Editing a minibinder against a bacterial CENP-V/GFA domain-containing protein

The target is a bacterial CENP-V/GFA domain-containing protein, with this sequence: MFNAECHCGNVKLAAKEPPPSLTSCDCSICNRMGALWAYYLSESVEIETSHTNFASYSWGEKSIDFHHCTNCGCVTHYTSIQENGDRLTAINARMASPADIDSIPVRRFDGAVSWKYLDDTNA

The starting minibinder, which is the first parent: SLKSYFERLRKAKSYEELREAMPEIFRELRENGEFEDGSGSAIAQELPIYAQHLLAKFELRNQ

A model of the two together, with the target as the first chain:
């Protein structure tokens, strides 16, 4: 089980298993958010909210939609938009307990310059 | 155009095709002055997160 929630508890996310790795991306938006992405197929993620204090942000071609709690400001996840086939949900693992993620390896993706995983094990 | 880069990424049918397309697109963006570290147009800054999201999607489907 992998559980994450924003600081105030409004937005709660759950998946049946922890991810095999987390992704640290330094592209413009990810760097500003400070996020660590745990990737799942959207059908495998359960999302519950206690109230309507949540919103999303997208821009440009609107390929990705970033979600946050408007009560506490935490970015909880992003979802794909304009997808054929399976949709993907990235949980921001910073919303999980540090103890739940401290043993999960972090992959670095160079989103700012080379567009490559720097420590790629599945190349 | 920037829209055509998104279409090129969407055309990839595998992790390997996507990995091959990404450096070509990055090089073109840099040569055209459309992508700079920490700056550039808002649309160009969307491409790396979209590409990375597609890589992740292929990894999930191959597991």
């Amino acid at each position: 089980m992998f559980n994450a929630e924003c600081h105030c508890g409004n937005v709660k996310l759950a998946a049946k298993e922890p991810p095999p790795s987390l992704t640290s991306c330094d592209c413009s938006i990810c760097n500003r958010m400070g996020a660590l992405w745990a990737y799942y197929l959207s059908e495998s993620v359960e999302i519950e909210t206690s109230h309507t204090n949540f919103a999303s942000y997208s821009w440009g071609e609107k390929s990705i939609d970033f979600h946050h709690c408007t009560n506490c400001g935490c970015v909880t996840h992003y979802t794909s938009i304009q997808e054929n086939g399976d949709r993907l949900t990235a949980i921001n693992a910073r919303m999980a307990s540090p103890a739940d993620i401290d043993s999960i390896p972090v992959r670095r993706f160079d989103g700012a310059v080379s567009w490559k995983y720097l420590d790629d094990t599945n190349a | 155009s920037l829209k055509s880069y998104f279409e090129r990424l969407r055309k990839a049918k595998s992790y390997e095709e996507l990995r091959e397309a990404m450096p070509e697109i990055f090089r073109e963006l840099r040569e055209n002055g459309e992508f700079e570290d920490g700056s550039g147009s808002a649309i160009a800054q969307e491409l790396p997160i979209y590409a990375q999201h597609l890589l992740a999607k292929f990894e999930l489907r191959n597991q």

Every structure and verdict here comes from prediction, and no affinity has been measured.

Design 1. The mutant carrying R19W and Q52M has diminished predicted binding. In the parent, Gln52 on binder helix 3 hydrogen-bonds to target Tyr39. Methionine cannot keep that bond and instead lies against target Thr23, Cys25 and Phe109. Trp19, on binder helix 2, gains contact with target Lys116 and Tyr117. The lost hydrogen bond may outweigh the new packing, and the parent stays.

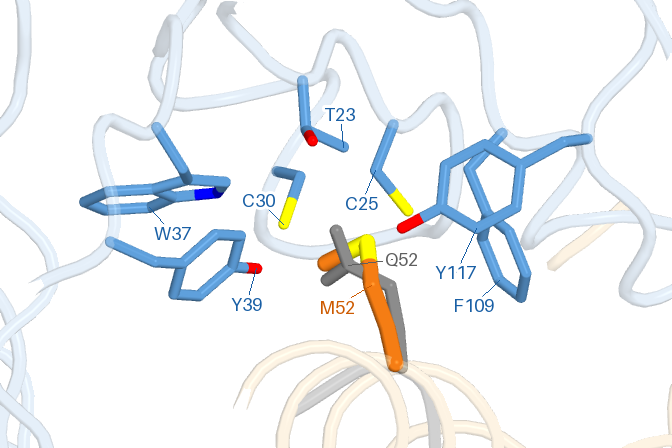
Q52M near target Thr23, Cys25, Tyr39 and Phe109, with the old side chain gray, the new one orange and target residues blue. In every panel, a dashed line is a polar contact in that particular model; only those that persist from model to model count as bonds in the text.

Design 2. There is reason to expect that F26Y, A42P, E46Q and A56V make binding much weaker. Glu46 on binder helix 3 hydrogen-bonds to the backbone of target loop residues Glu61, Lys62 and Ser63, as suits a carboxylate facing backbone NH groups. Gln46 bonds only to target Trp59 and Glu61. The other edited positions keep their partners, so loss of this loop grip is the likeliest cause.

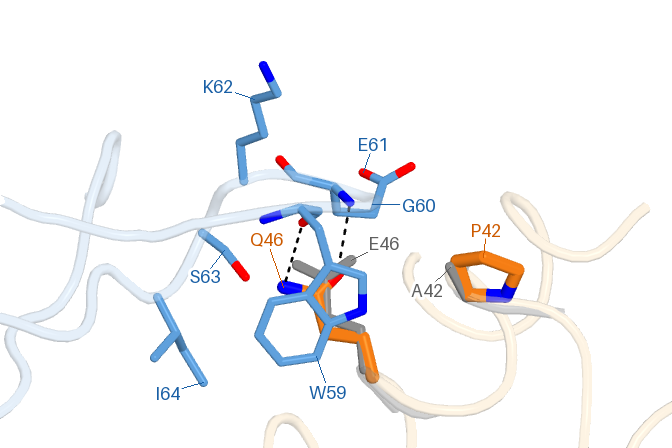
E46Q and A42P beside target Trp59 through Ile64.

Design 3. The predicted outcome of K3L, M22N, F26W and K57R is a large loss of engagement. Binder Met22 and Phe26 normally help enclose target Trp115. Asn22 still touches it but gives up target Phe109, while Trp26 and the binder's Phe35 both lose the tryptophan. Binder Leu3 stays on target Glu61, and Arg57 keeps the salt bridge to target Glu83. A thinner hydrophobic cover over Trp115 may be responsible.

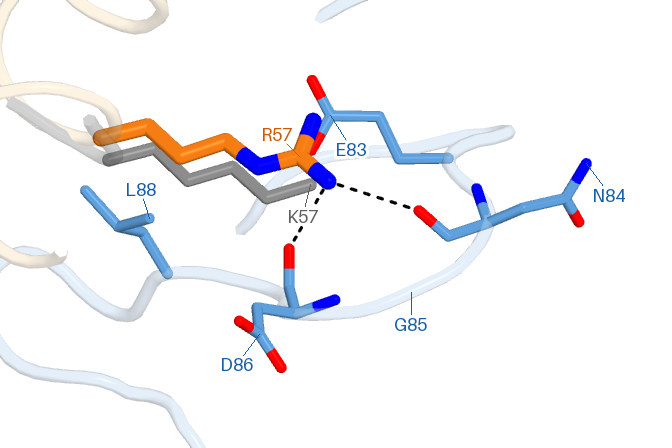
K57R with target Glu83, Asn84, Asp86 and Leu88.

Design 4. Introduced into this binder, P48R and I49Y are a major predicted setback. Pro48 on binder helix 3 nestles against target Cys27, Gly111 and Trp115. Arginine keeps only Gly111 of these, bonding to the target backbone there and at Ala112. Binder Tyr49 touches more of the target than isoleucine does, including Trp59, Ile64 and Phe66, yet binder Ile25 loses Trp115. The larger side chains may be shifting the binder out of its fit.

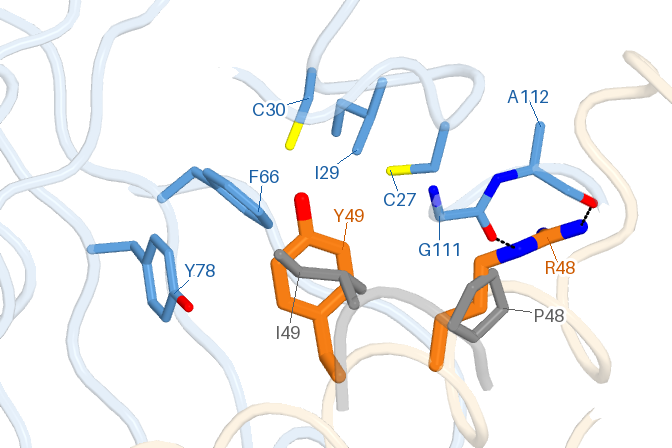
I49Y and P48R among target Cys27, Cys30, Phe66, Tyr78 and Gly111.

Design 5. The combination F26Y, L29R, Q52E and H53L seems, in the model, to hurt binding. His53 on binder helix 3 rests among target Ile64, Tyr78, Ser80 and Leu88 and hydrogen-bonds to Glu83. Leucine loses that bond and the Ile64 contact. Binder Glu52 preserves the bond to target Tyr39, and Arg29 still touches target Trp115, but Tyr26 slips off it. Losses at either site could account for the decline.

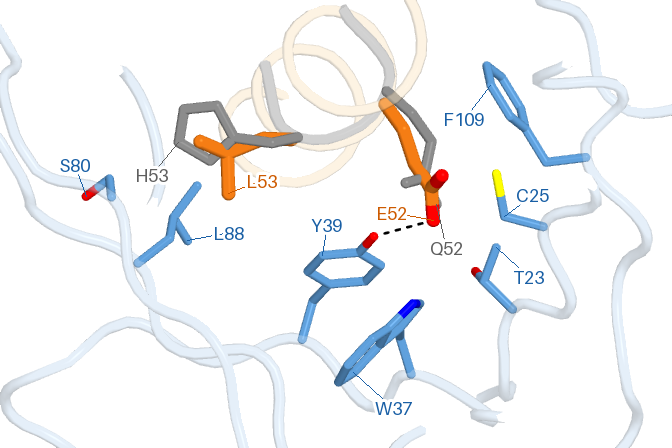
Q52E and H53L with target Cys25, Tyr39, Ser80, Leu88 and Phe109.

Design 6. In silico, Y15G, E46D, L47R and E59D should lower affinity sharply. No reliable complex is predicted, so only the parent's contacts offer clues. The shorter aspartates may fall short of the target loop held by binder Glu46 and of target Arg107, the partner of binder Glu59. Arg47 replaces a leucine that lies on target Trp115, and glycine may weaken binder helix 2.

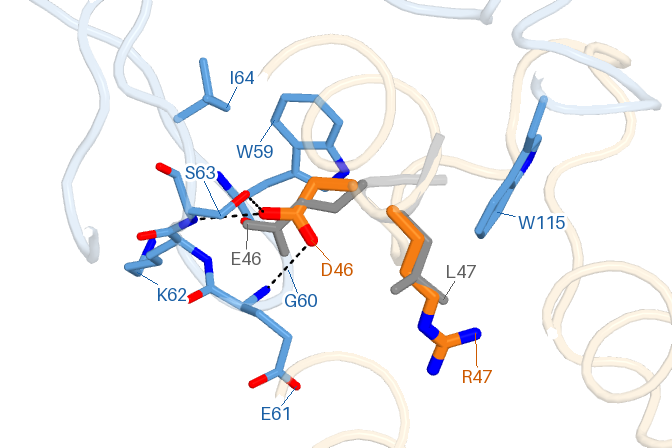
E46D and L47R near target Trp59, Glu61, Ser63 and Trp115.

Design 7. The A42F and L60F mutant has greatly diminished predicted binding, with no dependable placement on the target. In the parent, Ala42 bonds through its backbone to target Trp59, and Leu60 sits against target Tyr39, Tyr40 and Leu41. These positions lie toward opposite ends of binder helix 3, and a rigid ring may fit poorly at either.

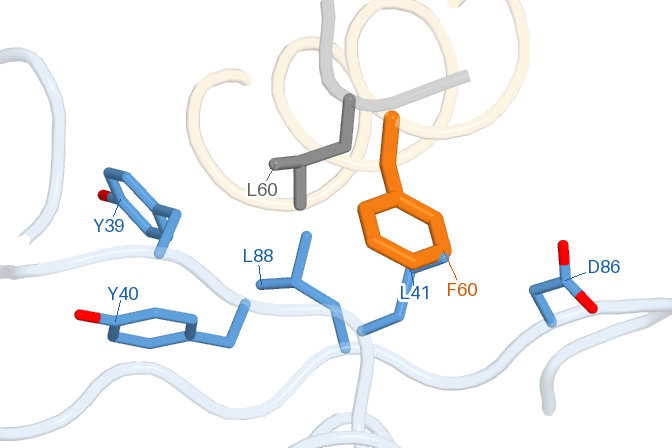
L60F laid onto the parent's pose, beside target Tyr39, Tyr40, Leu41 and Leu88.

Design 8. We can expect L47Q, H53Y, K57A and L60I to make binding much weaker. The model cannot settle on a complex. The edits alter binder helix 3 where it meets target Trp115, Glu83 and Tyr39, making position 47 polar, enlarging 53, removing the salt bridge at 57 and moving the branch at 60. With so much changed, none can be singled out.

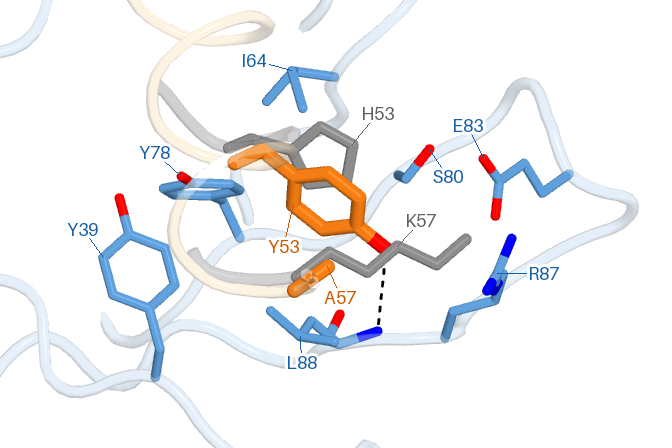
H53Y and K57A with target Ile64, Tyr78, Ser80, Glu83 and Leu88.

Design 9. The predicted outcome of F6Y, F35Y, A42G and L47I is essentially no change. Binder Tyr6 stays on target Glu61, and binder Tyr35 and Ile47 stay on target Trp115. Gly42 retains the bond to target Trp59, which uses the binder's backbone and needs no side chain. These conservative edits leave the main contacts in place, and the parent is kept.

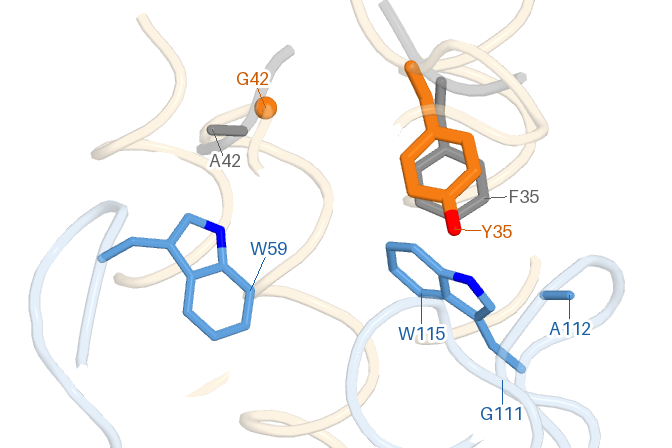
F35Y and A42G near target Trp59, Ala112 and Trp115.

Design 10. Introduced together, P48N and L60I are a severe predicted setback. No trustworthy pose emerges. Asparagine puts a polar group where binder Pro48 meets target Cys27 and Trp115, and isoleucine reshapes the binder's contact with target Tyr39. Both positions have already been altered in poorly faring designs, but never alone.

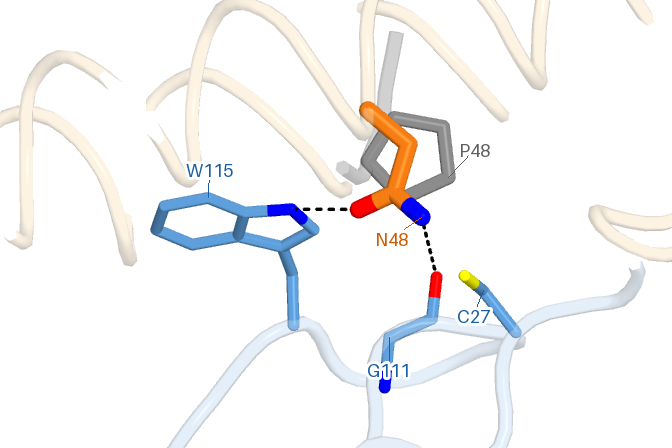
P48N with target Cys27, Gly111 and Trp115.

Design 11. The set K3R, F26R, A42L and R61L appears to help predicted binding, and this design becomes the parent. Binder Arg26 keeps phenylalanine's contacts with target Val113 and Trp115 and adds a hydrogen bond to the Val113 backbone, since arginine offers both a hydrocarbon stem and a polar tip. Binder Leu42 adds side-chain packing on target Trp59, Leu61 settles against target Asp86, and Arg3 remains on target Glu61. Several small gains may be adding up.

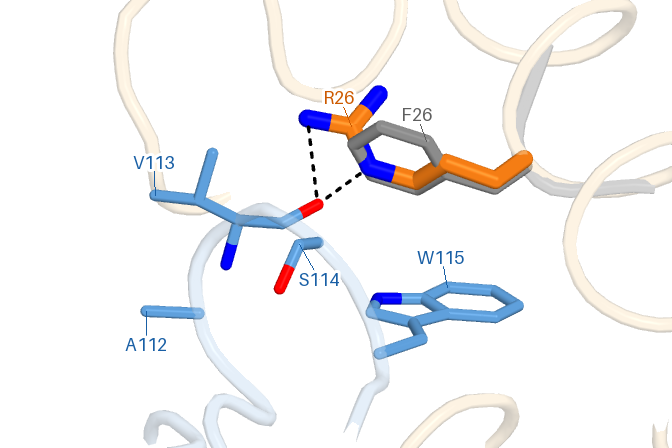
F26R beside target Ala112, Val113, Ser114 and Trp115.

Design 12. In silico, L54P and K57R should lower affinity steeply, and no credible complex results. Binder Leu54 only grazes target Glu83, but proline in mid-helix removes a backbone hydrogen bond and favors a kink. Distortion of helix 3, which carries much of the interface, is a plausible cause. Replacing binder Lys57, the salt-bridge partner of target Glu83, may also contribute.

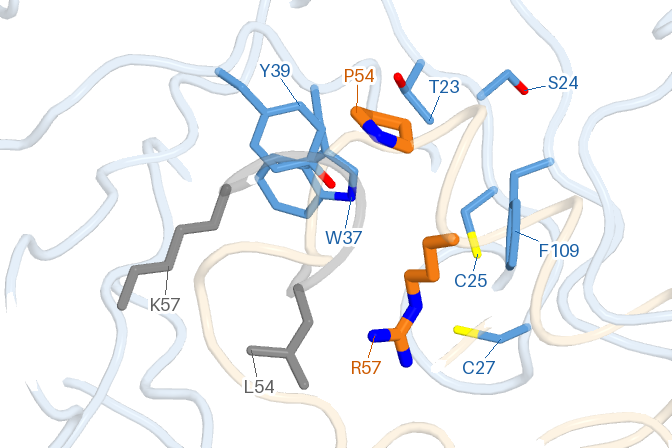
K57R and L54P laid onto the parent's pose, with target Thr23, Cys25, Trp37, Tyr39 and Phe109.

Design 13. In the R26L and K57A mutant, predicted binding is preserved. Binder Ala57 gives up the salt bridge to target Glu83 and the bonds to the nearby backbone, though it still touches target Leu88. Binder Leu26 stays on target Trp115, while binder Arg30 takes over the bond to target Val113. The polar contacts of Lys57 therefore look dispensable, at least with this compensation. The parent stays.

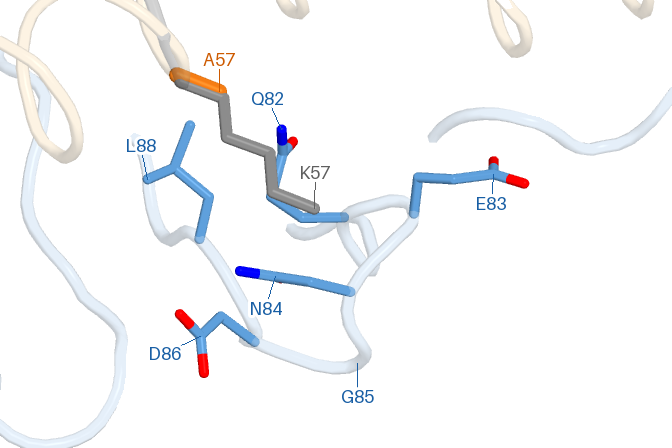
K57A with target Gln82, Glu83, Asp86 and Leu88.

Design 14. R19L, M22W, F35G and I49W can be expected to make binding far weaker. The binder finds no reliable position. Tryptophans replace binder Met22, which lies on target Phe109 and Trp115, and binder Ile49, which lies on target Cys30. Glycine removes the binder's Phe35 ring from Trp115. Crowding and lost packing are both possible, while binder Arg19 has little contact to lose.

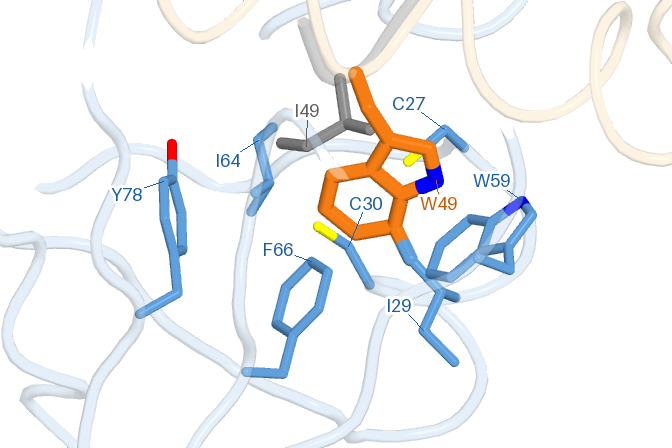
I49W among target Cys27, Cys30, Trp59, Ile64, Phe66 and Tyr78.

Design 15. The predicted outcome of E16K and H53Y is an improvement, and both edits enter the new parent. Binder Tyr53 keeps histidine's packing and its bond to target Glu83, and trades a bond to target Tyr78 for bonds to Ser80 and the Leu88 backbone. A longer ring tipped with a hydroxyl suits this partly polar pocket. Binder Lys16 makes no lasting contact, so tyrosine is the likelier source, although nearby binder Tyr15 and Arg19 also gain bonds to target Asp120 and Asn122. H53Y also appears in design 8, whose decline may owe more to its other edits.

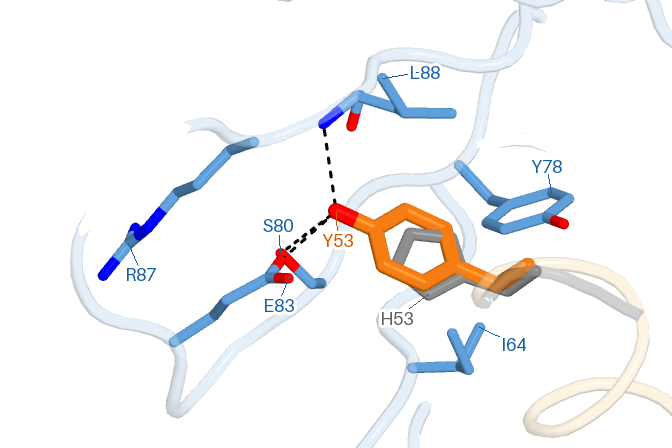
H53Y with target Ile64, Tyr78, Ser80, Glu83 and Leu88.

Design 16. Introduced into this parent, R26N, P48F, L60E and L61F are a large predicted setback. The complex cannot be modelled with confidence. Phenylalanine may be too big for the space binder Pro48 fills, and Glu60 brings a charge to target Tyr39, Tyr40 and Leu88. The binder's contacts with target Trp115 at position 26 and target Asp86 at position 61 may suffer too.

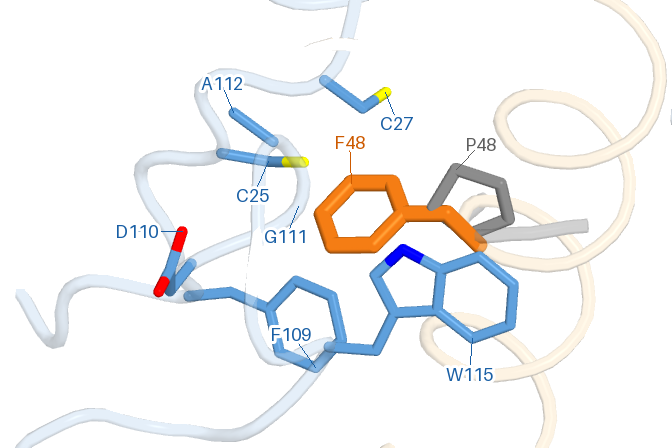
P48F laid onto the parent's pose, near target Cys27, Phe109, Gly111 and Trp115.

Design 17. The pair A56F and K57R seems to hurt predicted binding badly. Binder Phe56 keeps target Tyr39 and reaches Tyr117, but binder Arg57 loses target Glu83 and Asp86, retaining only Leu88. Farther off, binder Tyr15 loses target Asp120 and Arg26 loses target Trp115. Because design 13 tolerates losing the salt bridge, displacement by the bulky ring is a reasonable suspicion, though every design with K57R also fares poorly.

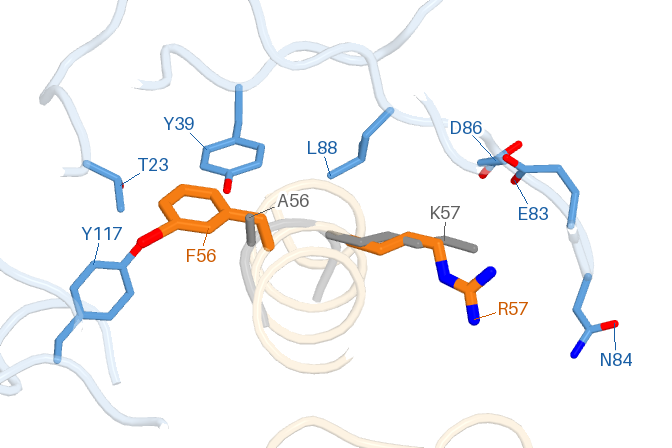
K57R and A56F with target Tyr39, Glu83, Asp86, Leu88 and Tyr117.

Design 15 is the overall best, carrying K3R, E16K, F26R, A42L, H53Y and R61L. Its modelled interface is confident, and its predicted binding is far better than that of the starting design.

Its sequence: SLRSYFERLRKAKSYKELREAMPEIRRELRENGEFEDGSGSLIAQELPIYAQYLLAKFELLNQ

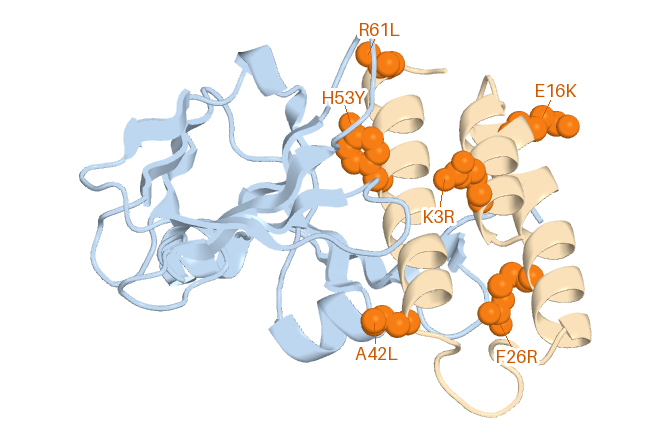
The whole final complex, with the target pale blue, the binder pale orange and side chains that differ from the start as orange spheres.

The predictions favor a binder that lays an unbroken helix 3 across this target and surrounds target Trp115 with hydrocarbon, from binder Met22, Ile25, Leu29, Phe35, Leu47 and Pro48. Position 26 can contribute an arginine stem or a leucine, and position 47 tolerates isoleucine.

Along binder helix 3, they favor leucine at 42 against target Trp59, glutamate at 46 for the backbone of target Glu61 to Ser63, compact proline at 48 and isoleucine at 49. Position 52 seems to want a hydrogen-bonding partner for target Tyr39, and position 53 a tyrosine reaching target Ser80, Glu83 and Leu88. A small residue at 56 and leucine at 60 complete the contact with target Tyr39. The best design also pairs binder Lys57 with target Glu83 and binder Glu59 with target Arg107, though the former pairing appears optional.

The predictions disfavor replacing binder Glu46, Pro48 or Leu60, enlarging 49 or 56, making 47 polar, and placing proline at 54 or arginine at 57. Each warning rests on edits made in combination, so it marks a risk without proving a cause.